The target, a hemerythrin from Sulfolobaceae: MYFVTKITQIVNDTTRLLLFEHAVLRIRLPLILKLKDEEKLNEFEKLHDFVVNSHAKVEDIVVFPLVEKKIVDPYSHDHLLIKKYGDGILKDRRMDWIERYIKTVLDHNKGEEEKVFPTLKQEISLEPSIRIIKEFGNEKYYYITGLEVP

The starting design, a 77-residue minibinder: MSSEEKKKELERLYKEQDKIYKVFKPLWKKVLFKLLEIYEKGEKPELINQLNELYDKVFAKEKEYLKVTEKIEKVEQ

The two are predicted to dock like this:
Amino acid sequence: MYFVTKITQIVNDTTRLLLFEHAVLRIRLPLILKLKDEEKLNEFEKLHDFVVNSHAKVEDIVVFPLVEKKIVDPYSHDHLLIKKYGDGILKDRRMDWIERYIKTVLDHNKGEEEKVFPTLKQEISLEPSIRIIKEFGNEKYYYITGLEVP
Amino acid sequence: MSSEEKKKELERLYKEQDKIYKVFKPLWKKVLFKLLEIYEKGEKPELINQLNELYDKVFAKEKEYLKVTEKIEKVEQ
């Protein structure tokens, strides 16, 4: 493993958690499109809930306050737009808009990987991020990460 | 490539992705359980190292999965 990867890891362990969650989303979000009817909308609801109330919440509360404002502000704004868009899809049952939502989230995540996470200079304890996961719900988090729900 | 040939190739590639996905799920589960262990016991260097080893396995499998995605995209072109 080369120097660049080790520097990113040393900077903070919370960034590695977020990269893990990005990997999960990169796999799980497109799979929604293979589902039909109510299953598609139900799966979308669960993944959107995770994106907003676990993943982005860790970024907003734990990570983004440590990033230079001019760098992070577009990504903070994206979180508000992603929430509004996904909430709108659910409210109006716009299954035809889910593919665009998925692209938006995945492009946003890649932007964070390229422009935001590399700028972090501080160690960040995992404890606050794990606390947010537990507040979101271990069972819901298990579902998203491929675990069977009890 | 004919429409029928494309359909068969896509089915083969989706099966390949499903096979990789089944390896993914146990790795993701291990990551979560390790995170919960770290929360209870603290951020000990050995536990952090074990978590990072699990992440590396996840990222390697993600790379394999995405290579199949690239093949699917080429067939759909």
């Amino acid at each position: 493993m080369y120097f660049v990867t080790k520097i990113t890891q040393i900077v903070n362990d919370t960034t590695r958690l977020l990269l893990f969650e990005h990997a999960v989303l990169r796999i799980r979000l497109p799979l929604i499109l293979k589902l039909k009817d109510e299953e598609k909308l139900n799966e979308f609801e669960k993944l959107h809930d995770f994106v907003v109330n676990s993943h982005a919440k860790v970024e907003d509360i734990v990570v983004f306050p440590l990033v230079e404002k001019k760098i992070v502000d577009p990504y903070s704004h994206d979180h508000l737009l992603i929430k509004k868009y996904g909430d709108g899809i659910l409210k109006d049952r716009r299954m035809d808009w889910i593919e665009r939502y998925i692209k938006t989230v995945l492009d946003h995540n890649k932007g964070e990987e390229e422009k935001v996470f590399p700028t972090l200079k501080q160690e960040i304890s995992l404890e606050p991020s794990i606390r947010i996961i537990k507040e979101f719900g271990n069972e819901k988090y298990y579902y998203i990460t491929g675990l069977e729900v009890p | 490539m004919s429409s029928e040939e494309k359909k068969k190739e896509l089915e083969r590639l989706y099966k390949e992705q499903d096979k990789i996905y089944k390896v993914f799920k146990p790795l993701w589960k291990k990551v979560l359980f390790k995170l919960l262990e770290i929360y209870e016991k603290g951020e000990k260097p050995e536990l952090i190292n074990q978590l990072n080893e699990l992440y590396d396995k996840v990222f390697a499998k993600e790379k394999e999965y995405l290579k199949v995605t690239e093949k699917i995209e080429k067939v759909e072109q």

The site was a largely helical face of the target, with a hydrophobic stretch running through Leu17, Phe20, Val24 and Ile27, and charged residues such as Asp13, Arg16 and Arg26 nearby. Alongside lay the target's Leu126, Ile130, Tyr141 and Tyr142. The binder laid two helices and their connecting loop across this surface. Every structure and every effect on binding described here came from computation, and none was measured. Each variant was compared with the parent sequence, meaning the best design up to that point.

## Variant 1: Gln17Asn and Glu43Asp

Gln17, in the binder's first helix, had no steady partner. Glu43, in the loop, hydrogen-bonded to the target's Ser125 and the backbone of Leu126 and Glu127. Together the swaps were predicted to weaken binding. Asn17 also made no steady contact, and Asp43 kept only the Ser125 bond, although the binder's Tyr21 gained one to the target's Leu147 backbone. Aspartate was probably too short to reach all of glutamate's partners, but neither swap was tested alone.

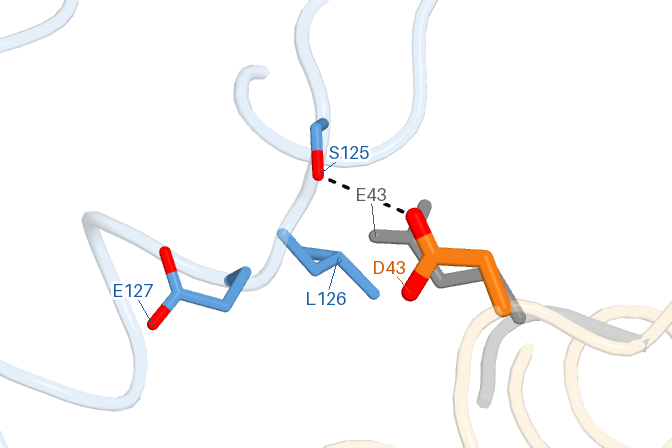
Glu43Asp beside target Ser125, Leu126 and Glu127, with the old side chain gray, the new one orange and target residues blue. The close-ups each come from a single predicted structure, whose polar contacts are dashed; a bond that most other predictions lack is treated as absent in the text.

## Variant 2: Leu35Met and Tyr39Trp

In the first helix, Leu35 packed against the target's Leu17 and Ile130, while Tyr39 lay across Glu127, Ile130, Arg131 and Lys134. This binder was a far weaker predicted hit than the parent sequence. Met35 traded Ile130 for Tyr141, Trp39 retained only Ile130, and the binder's Ile38 lost the target's Leu126. The larger ring and longer chain may have unsettled a closely fitted corner.

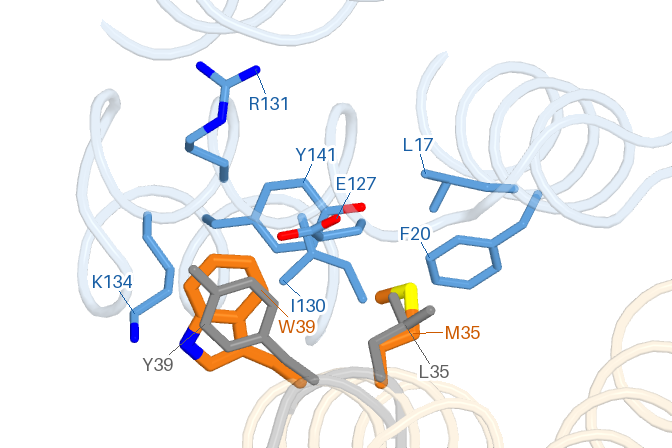
Leu35Met and Tyr39Trp with target Leu17, Ile130, Arg131, Lys134 and Tyr141.

## Variant 3: Tyr14Trp

Tyr14, early in the first helix, only grazed the target's Lys34. The swap was likely a wash, and the parent sequence stayed. Tryptophan brushed the same lysine just as lightly, suggesting that extra ring surface had little to cover at this edge.

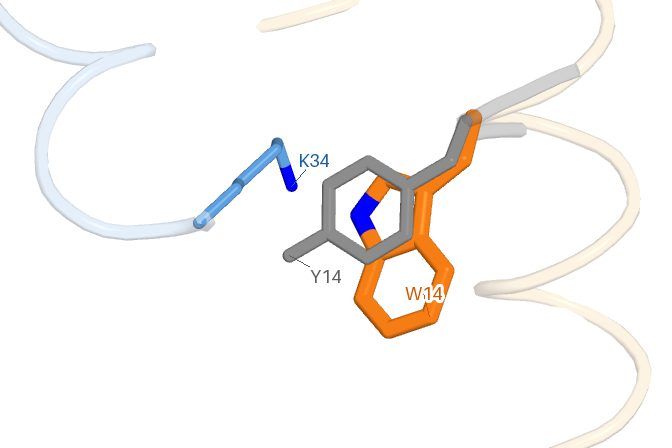
Tyr14Trp near target Lys34.

## Variant 4: Tyr21Ala and Asp56Lys

Tyr21 rested on the target's Ile27, Arg28 and Leu31, whereas Asp56, in the second helix, had no steady contact. Predicted affinity turned out much lower, and the binder could not be placed with confidence. Losing the ring's packing and reversing a charge near the target's Arg16 were both plausible causes.

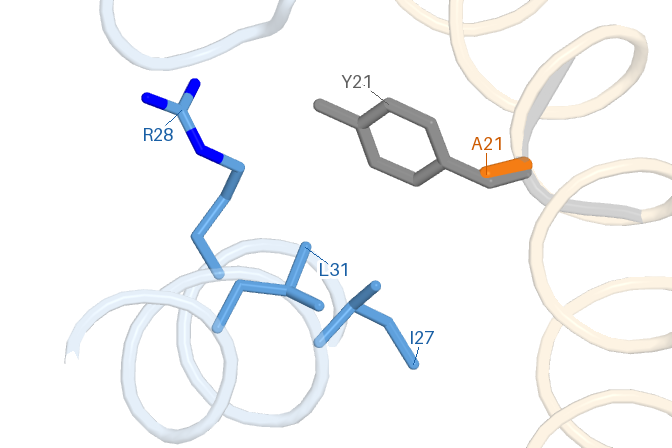
Tyr21Ala, drawn on the parent's pose, with target Ile27, Arg28 and Leu31.

## Variant 5: Leu36Thr and Tyr39Gln

Leu36 skimmed the target's Ile130, Lys134 and Asn138, next to the broad patch covered by Tyr39. With both swaps, the binder was expected to hold the target far more loosely. No reliable pose emerged. Two smaller, more polar side chains probably covered Ile130 and its neighbours poorly.

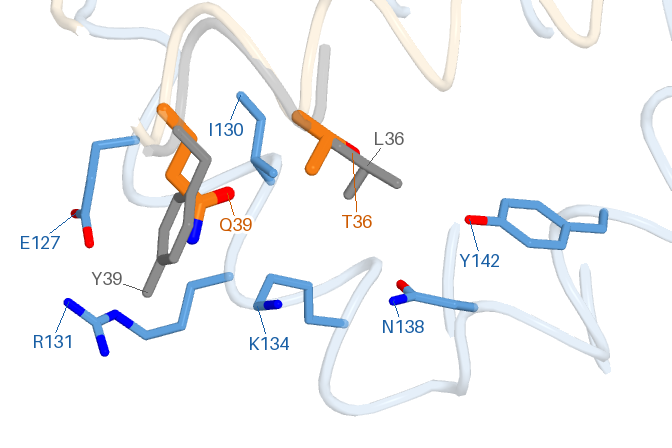
Leu36Thr and Tyr39Gln, drawn on the parent's pose, with target Ile130, Arg131, Lys134 and Asn138.

## Variant 6: Asp56Gly

This swap removed the side chain of Asp56, which had no regular partner on the target. It sharply weakened predicted binding and left the docking uncertain. The contacts did not explain this. Glycine can destabilize a helix, but both swaps tried here also removed a negative charge near the target's Arg16, which may have mattered.

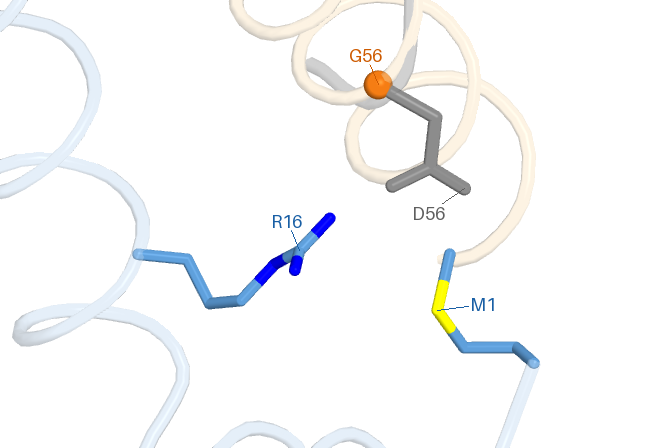
Asp56Gly, drawn on the parent's pose, with target Met1 and Arg16.

## Variant 7: Tyr39Val

Valine replaced the ring that spanned the target's Glu127, Ile130, Arg131 and Lys134. The result was a weaker predicted hit than the parent sequence. Val39 reached only Ile130. Elsewhere, the binder's Lys25 picked up the target's Leu147, and its Leu66 lost Arg26. This single swap suggested that hydrophobicity alone was insufficient, and that tyrosine's shape let it lie along the charged residues' aliphatic stems.

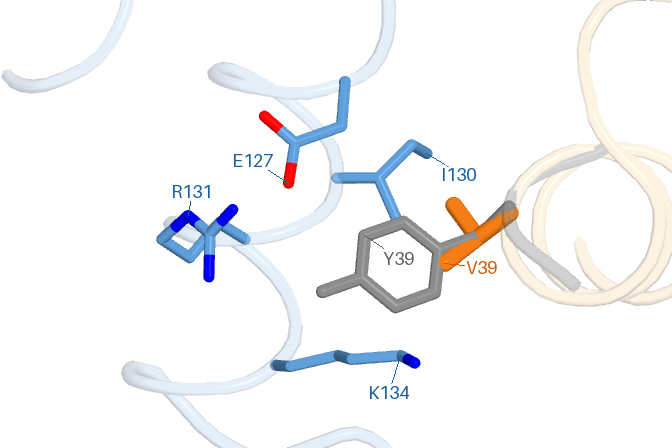
Tyr39Val with target Glu127, Ile130, Arg131 and Lys134.

## Variant 8: Asn52Glu

Asn52, in the second helix, lightly touched the target's Gln9, Asp13 and Arg16. The swap was likely a major setback. The model gave no trustworthy pose to inspect, though a longer, negative side chain might have been repelled by Asp13, despite the nearby arginine.

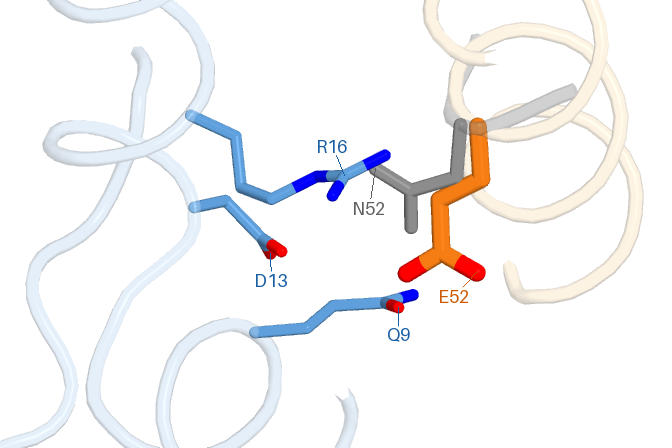
Asn52Glu, drawn on the parent's pose, with target Gln9, Asp13 and Arg16.

## Variant 9: Leu32Tyr and Leu35Gln

Leu32 sat against the target's Tyr141 and Tyr142, and Leu35, a helical turn away, against Leu17 and Ile130. Computed affinity came out much lower, with no dependable placement of the binder. An amide between two aliphatic residues would be costly to bury, as might the new tyrosine hydroxyl, but their effects could not be separated.

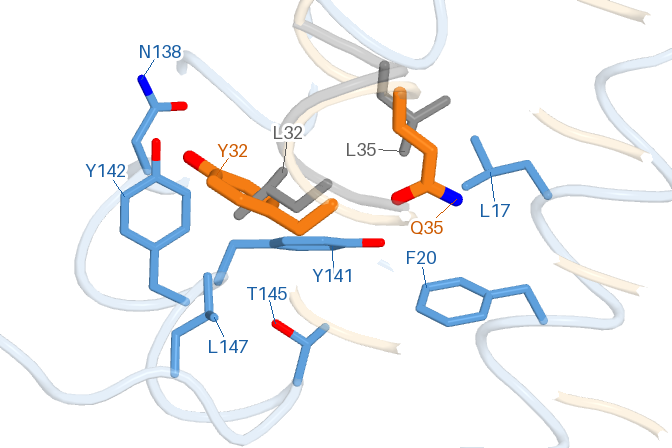
Leu32Tyr and Leu35Gln, drawn on the parent's pose, with target Leu17, Tyr141 and Tyr142.

## Variant 10: Phe59Tyr and Glu62Tyr

In the second helix, Phe59 packed against the target's Leu19, Phe20 and Ala23, while Glu62 touched Ala23 and formed a salt bridge with Arg26. The variant was predicted to bind far more loosely, and its position on the target was unresolved. Tyrosine at 62 could not preserve the salt bridge, a possible cause, although the pair left this unproven.

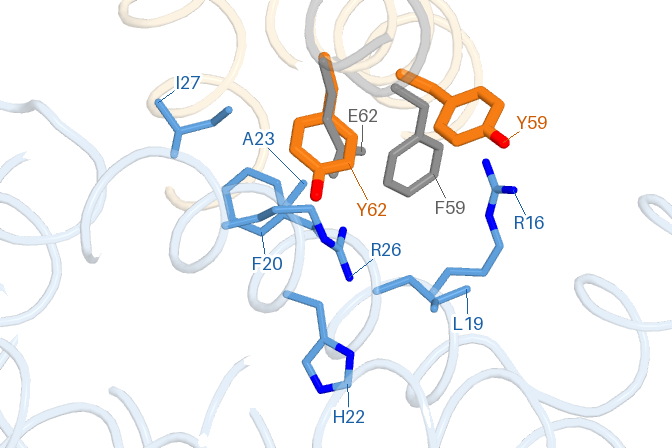
Phe59Tyr and Glu62Tyr, drawn on the parent's pose, with target Leu19, Phe20, Ala23 and Arg26.

## Variant 11: Tyr39Phe and Glu43Arg

These swaps removed the hydroxyl from the ring covering the target's Ile130 and Arg131, and reversed the charge of the loop residue bonded to Ser125. They greatly weakened predicted binding, and no convincing complex formed in the model. Glu43 had sat close to the like-charged target Asp13, but its carboxylate probably earned its place by accepting backbone hydrogen bonds, which arginine's side chain cannot do. The missing hydroxyl may also have contributed.

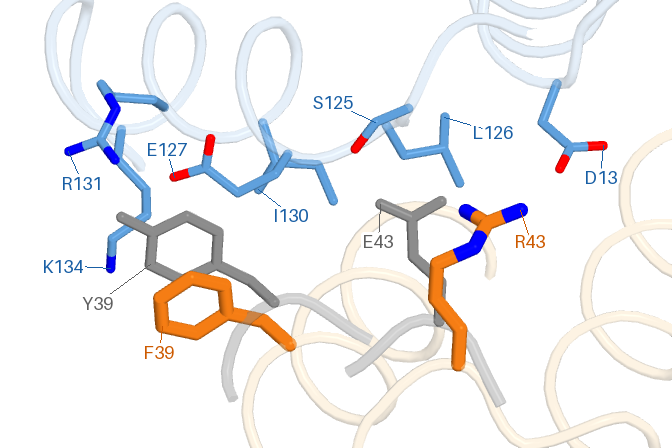
Tyr39Phe and Glu43Arg, drawn on the parent's pose, with target Asp13, Ser125, Leu126, Ile130 and Arg131.

## Variant 12: Lys29Arg and Tyr39Lys

Lys29 made only glancing contact with the target's Thr145, while Tyr39 covered the patch from Glu127 to Lys134. This binder was a weaker predicted hit than the parent sequence. Arg29 hydrogen-bonded to the target's Gly146 backbone, but Lys39 kept only Ile130 and Lys134, and the binder's Ile38 lost Leu126. Reduced coverage at 39, with a positive charge beside basic target residues, probably outweighed the new bond.

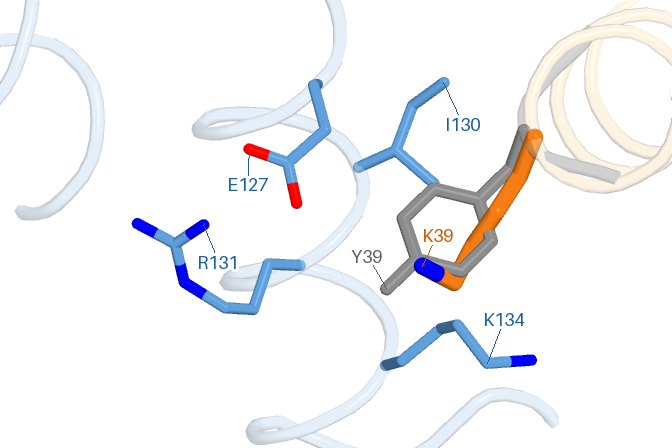
Tyr39Lys with target Glu127, Ile130, Arg131 and Lys134.

## Variant 13: Trp28Phe

The binder's Trp28, midway along the first helix, packed against the target's Phe20, Val24, Ile27, Arg28 and Thr145. The swap was likely an improvement, and the variant became the parent sequence. Phe28 gave up Ile27 and Arg28 but gained Gly146 and Leu147. The binder's Tyr21 and Phe24 also packed against Leu147, with Tyr21 hydrogen-bonding to its backbone. The smaller ring seemed to let the target's C-terminal loop settle closer.

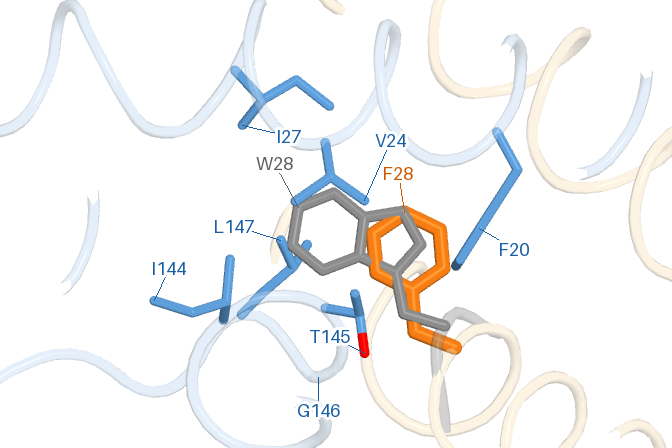
Trp28Phe with target Phe20, Val24, Ile27, Thr145, Gly146 and Leu147.

## Variant 14: Phe24Leu and Leu32Phe

Phe24 now touched the target's Ile27 and Leu147, and Leu32 lay against Tyr141 and Tyr142. Predicted affinity turned out higher, so both swaps joined Phe28 in the parent sequence. Phe32 kept both tyrosines and added Asn138, and the binder's Phe33 packed against Tyr142. Leu24 merely brushed Ile27, and the binder's Tyr21 and Phe28 stopped packing on Leu147. Better aromatic packing at 32 was a plausible explanation, but neither swap was isolated.

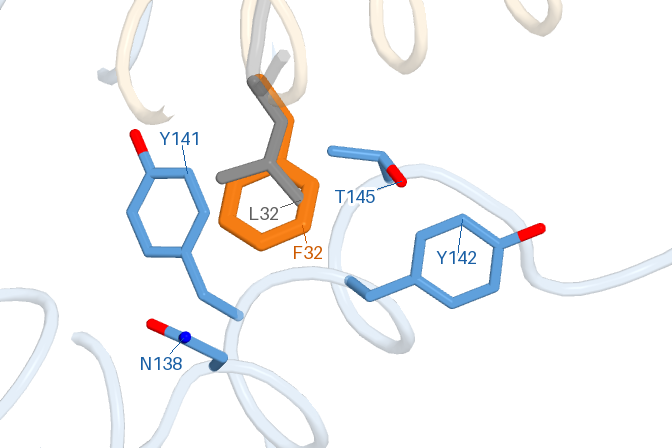
Leu32Phe with target Asn138, Tyr141, Tyr142 and Thr145.

## Variant 15: Phe59Tyr

In this parent sequence, Phe59 rested on the target's Leu19 and Phe20. With tyrosine there, the binder was expected to bind about as before, and the swap was not kept. Tyr59 left Leu19, reached Val4 and Ile7, and both packed on Phe20 and hydrogen-bonded to its backbone. Meanwhile the binder's Tyr55 lost the target's Leu17, and its Asp56 lost a salt bridge it had by now formed with Arg16. Gains and losses apparently cancelled. This tolerance pointed toward Glu62Tyr as the trouble in variant 10, albeit in a different parent.

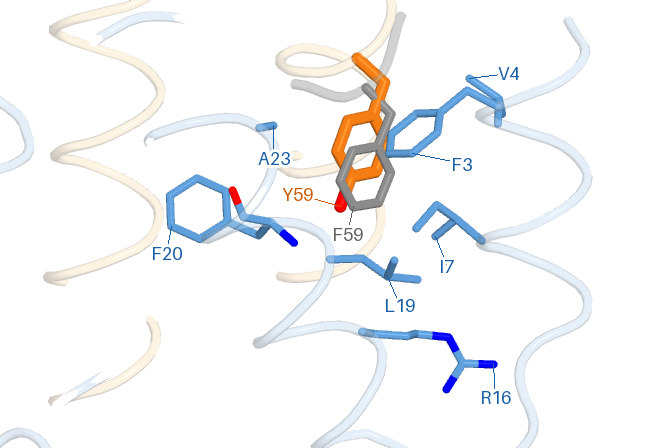
Phe59Tyr with target Val4, Ile7, Leu19 and Phe20.

## Variant 16: Leu51Arg

Leu51, in the second helix, was only just in contact with the target's Leu126. The swap greatly weakened predicted binding. Arg51 formed a salt bridge with the target's Asp13 but also came close to the positive Arg16. The binder's Phe32, Leu35 and Tyr39 lost Asn138, Ile130 and Arg131 respectively, while its Phe28 gained Ala23. Repulsion and a displaced first helix probably cost more than the salt bridge returned.

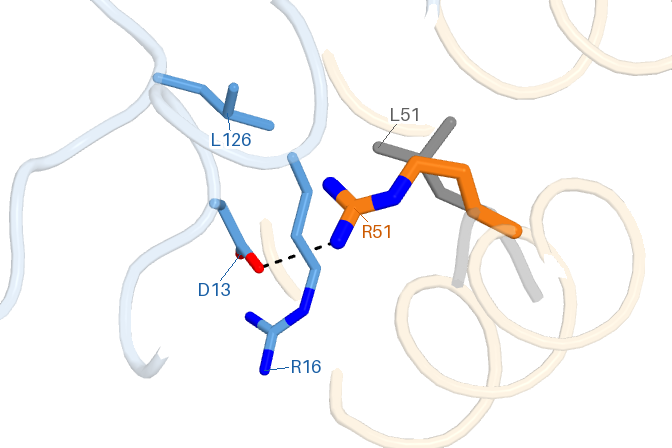
Leu51Arg with target Asp13, Arg16 and Leu126.

## Variant 17: Phe33Val and Ile38Met

Phe33 leaned on the target's Tyr142, and Ile38 bridged Leu126 and Ile130. The variant was a weaker predicted hit than the parent sequence. Val33 had no steady partner, and Met38 kept only Leu126. The binder's Lys29 gained the target's Leu147, but its Tyr21, Tyr39 and Ile48 each lost a contact. Thinner packing at both swapped positions was the likely cost.

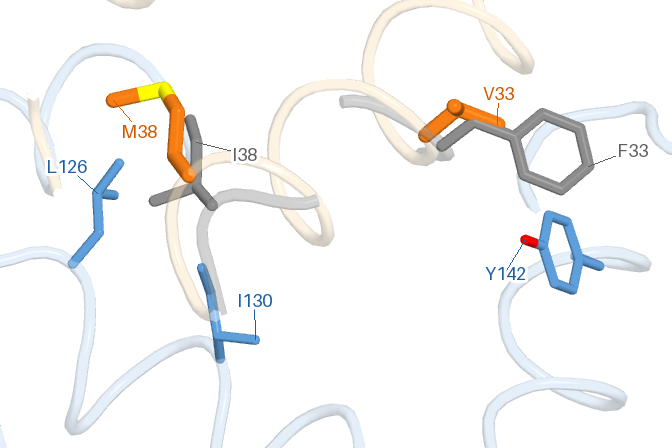
Phe33Val and Ile38Met with target Leu126, Ile130 and Tyr142.

## The final design and what the target wanted

The best design was variant 14, carrying Phe24Leu, Trp28Phe and Leu32Phe: MSSEEKKKELERLYKEQDKIYKVLKPLFKKVFFKLLEIYEKGEKPELINQLNELYDKVFAKEKEYLKVTEKIEKVEQ

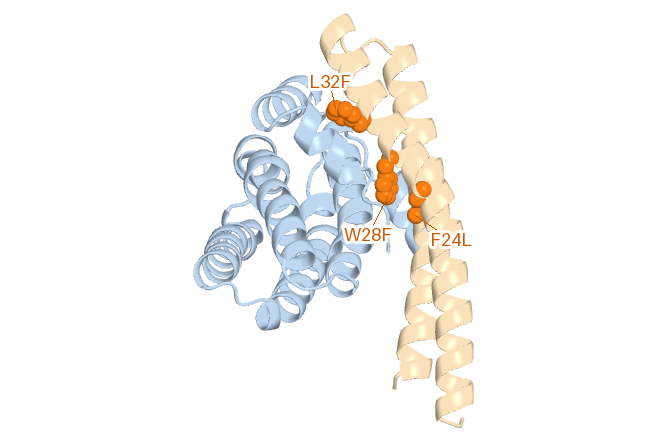
The final complex, with the target pale blue, the binder pale orange and side chains that differ from the start as orange spheres.

Its interface was modelled with confidence, and its predicted binding was far better than the starting design's.

The predictions favored a well-fitted hydrophobic core. Binder position 28 did better with phenylalanine than tryptophan against the target's Phe20 and Val24. Phenylalanines at 32 and 33 covered the target's Tyr141 and Tyr142, with the gain at 32 seen only alongside Leu24. The binder's Leu35 and Ile38 suited the aliphatic patch around Ile130, and its Tyr21 covered Ile27 and Leu31. Every variant that replaced Tyr39 fared worse, whereas positions 14 and 59 each tolerated another aromatic.

Around that core, the predictions favored keeping the binder's Glu43 for the target's Ser125 and adjacent backbone, its Asn52 and Asp56 for Arg16, and probably its Glu62 for Arg26. They argued against glycine at 56, new charges at 51 or 52 beside the target's Asp13 and Arg16, and variants that gave up broad packing for a single polar bond.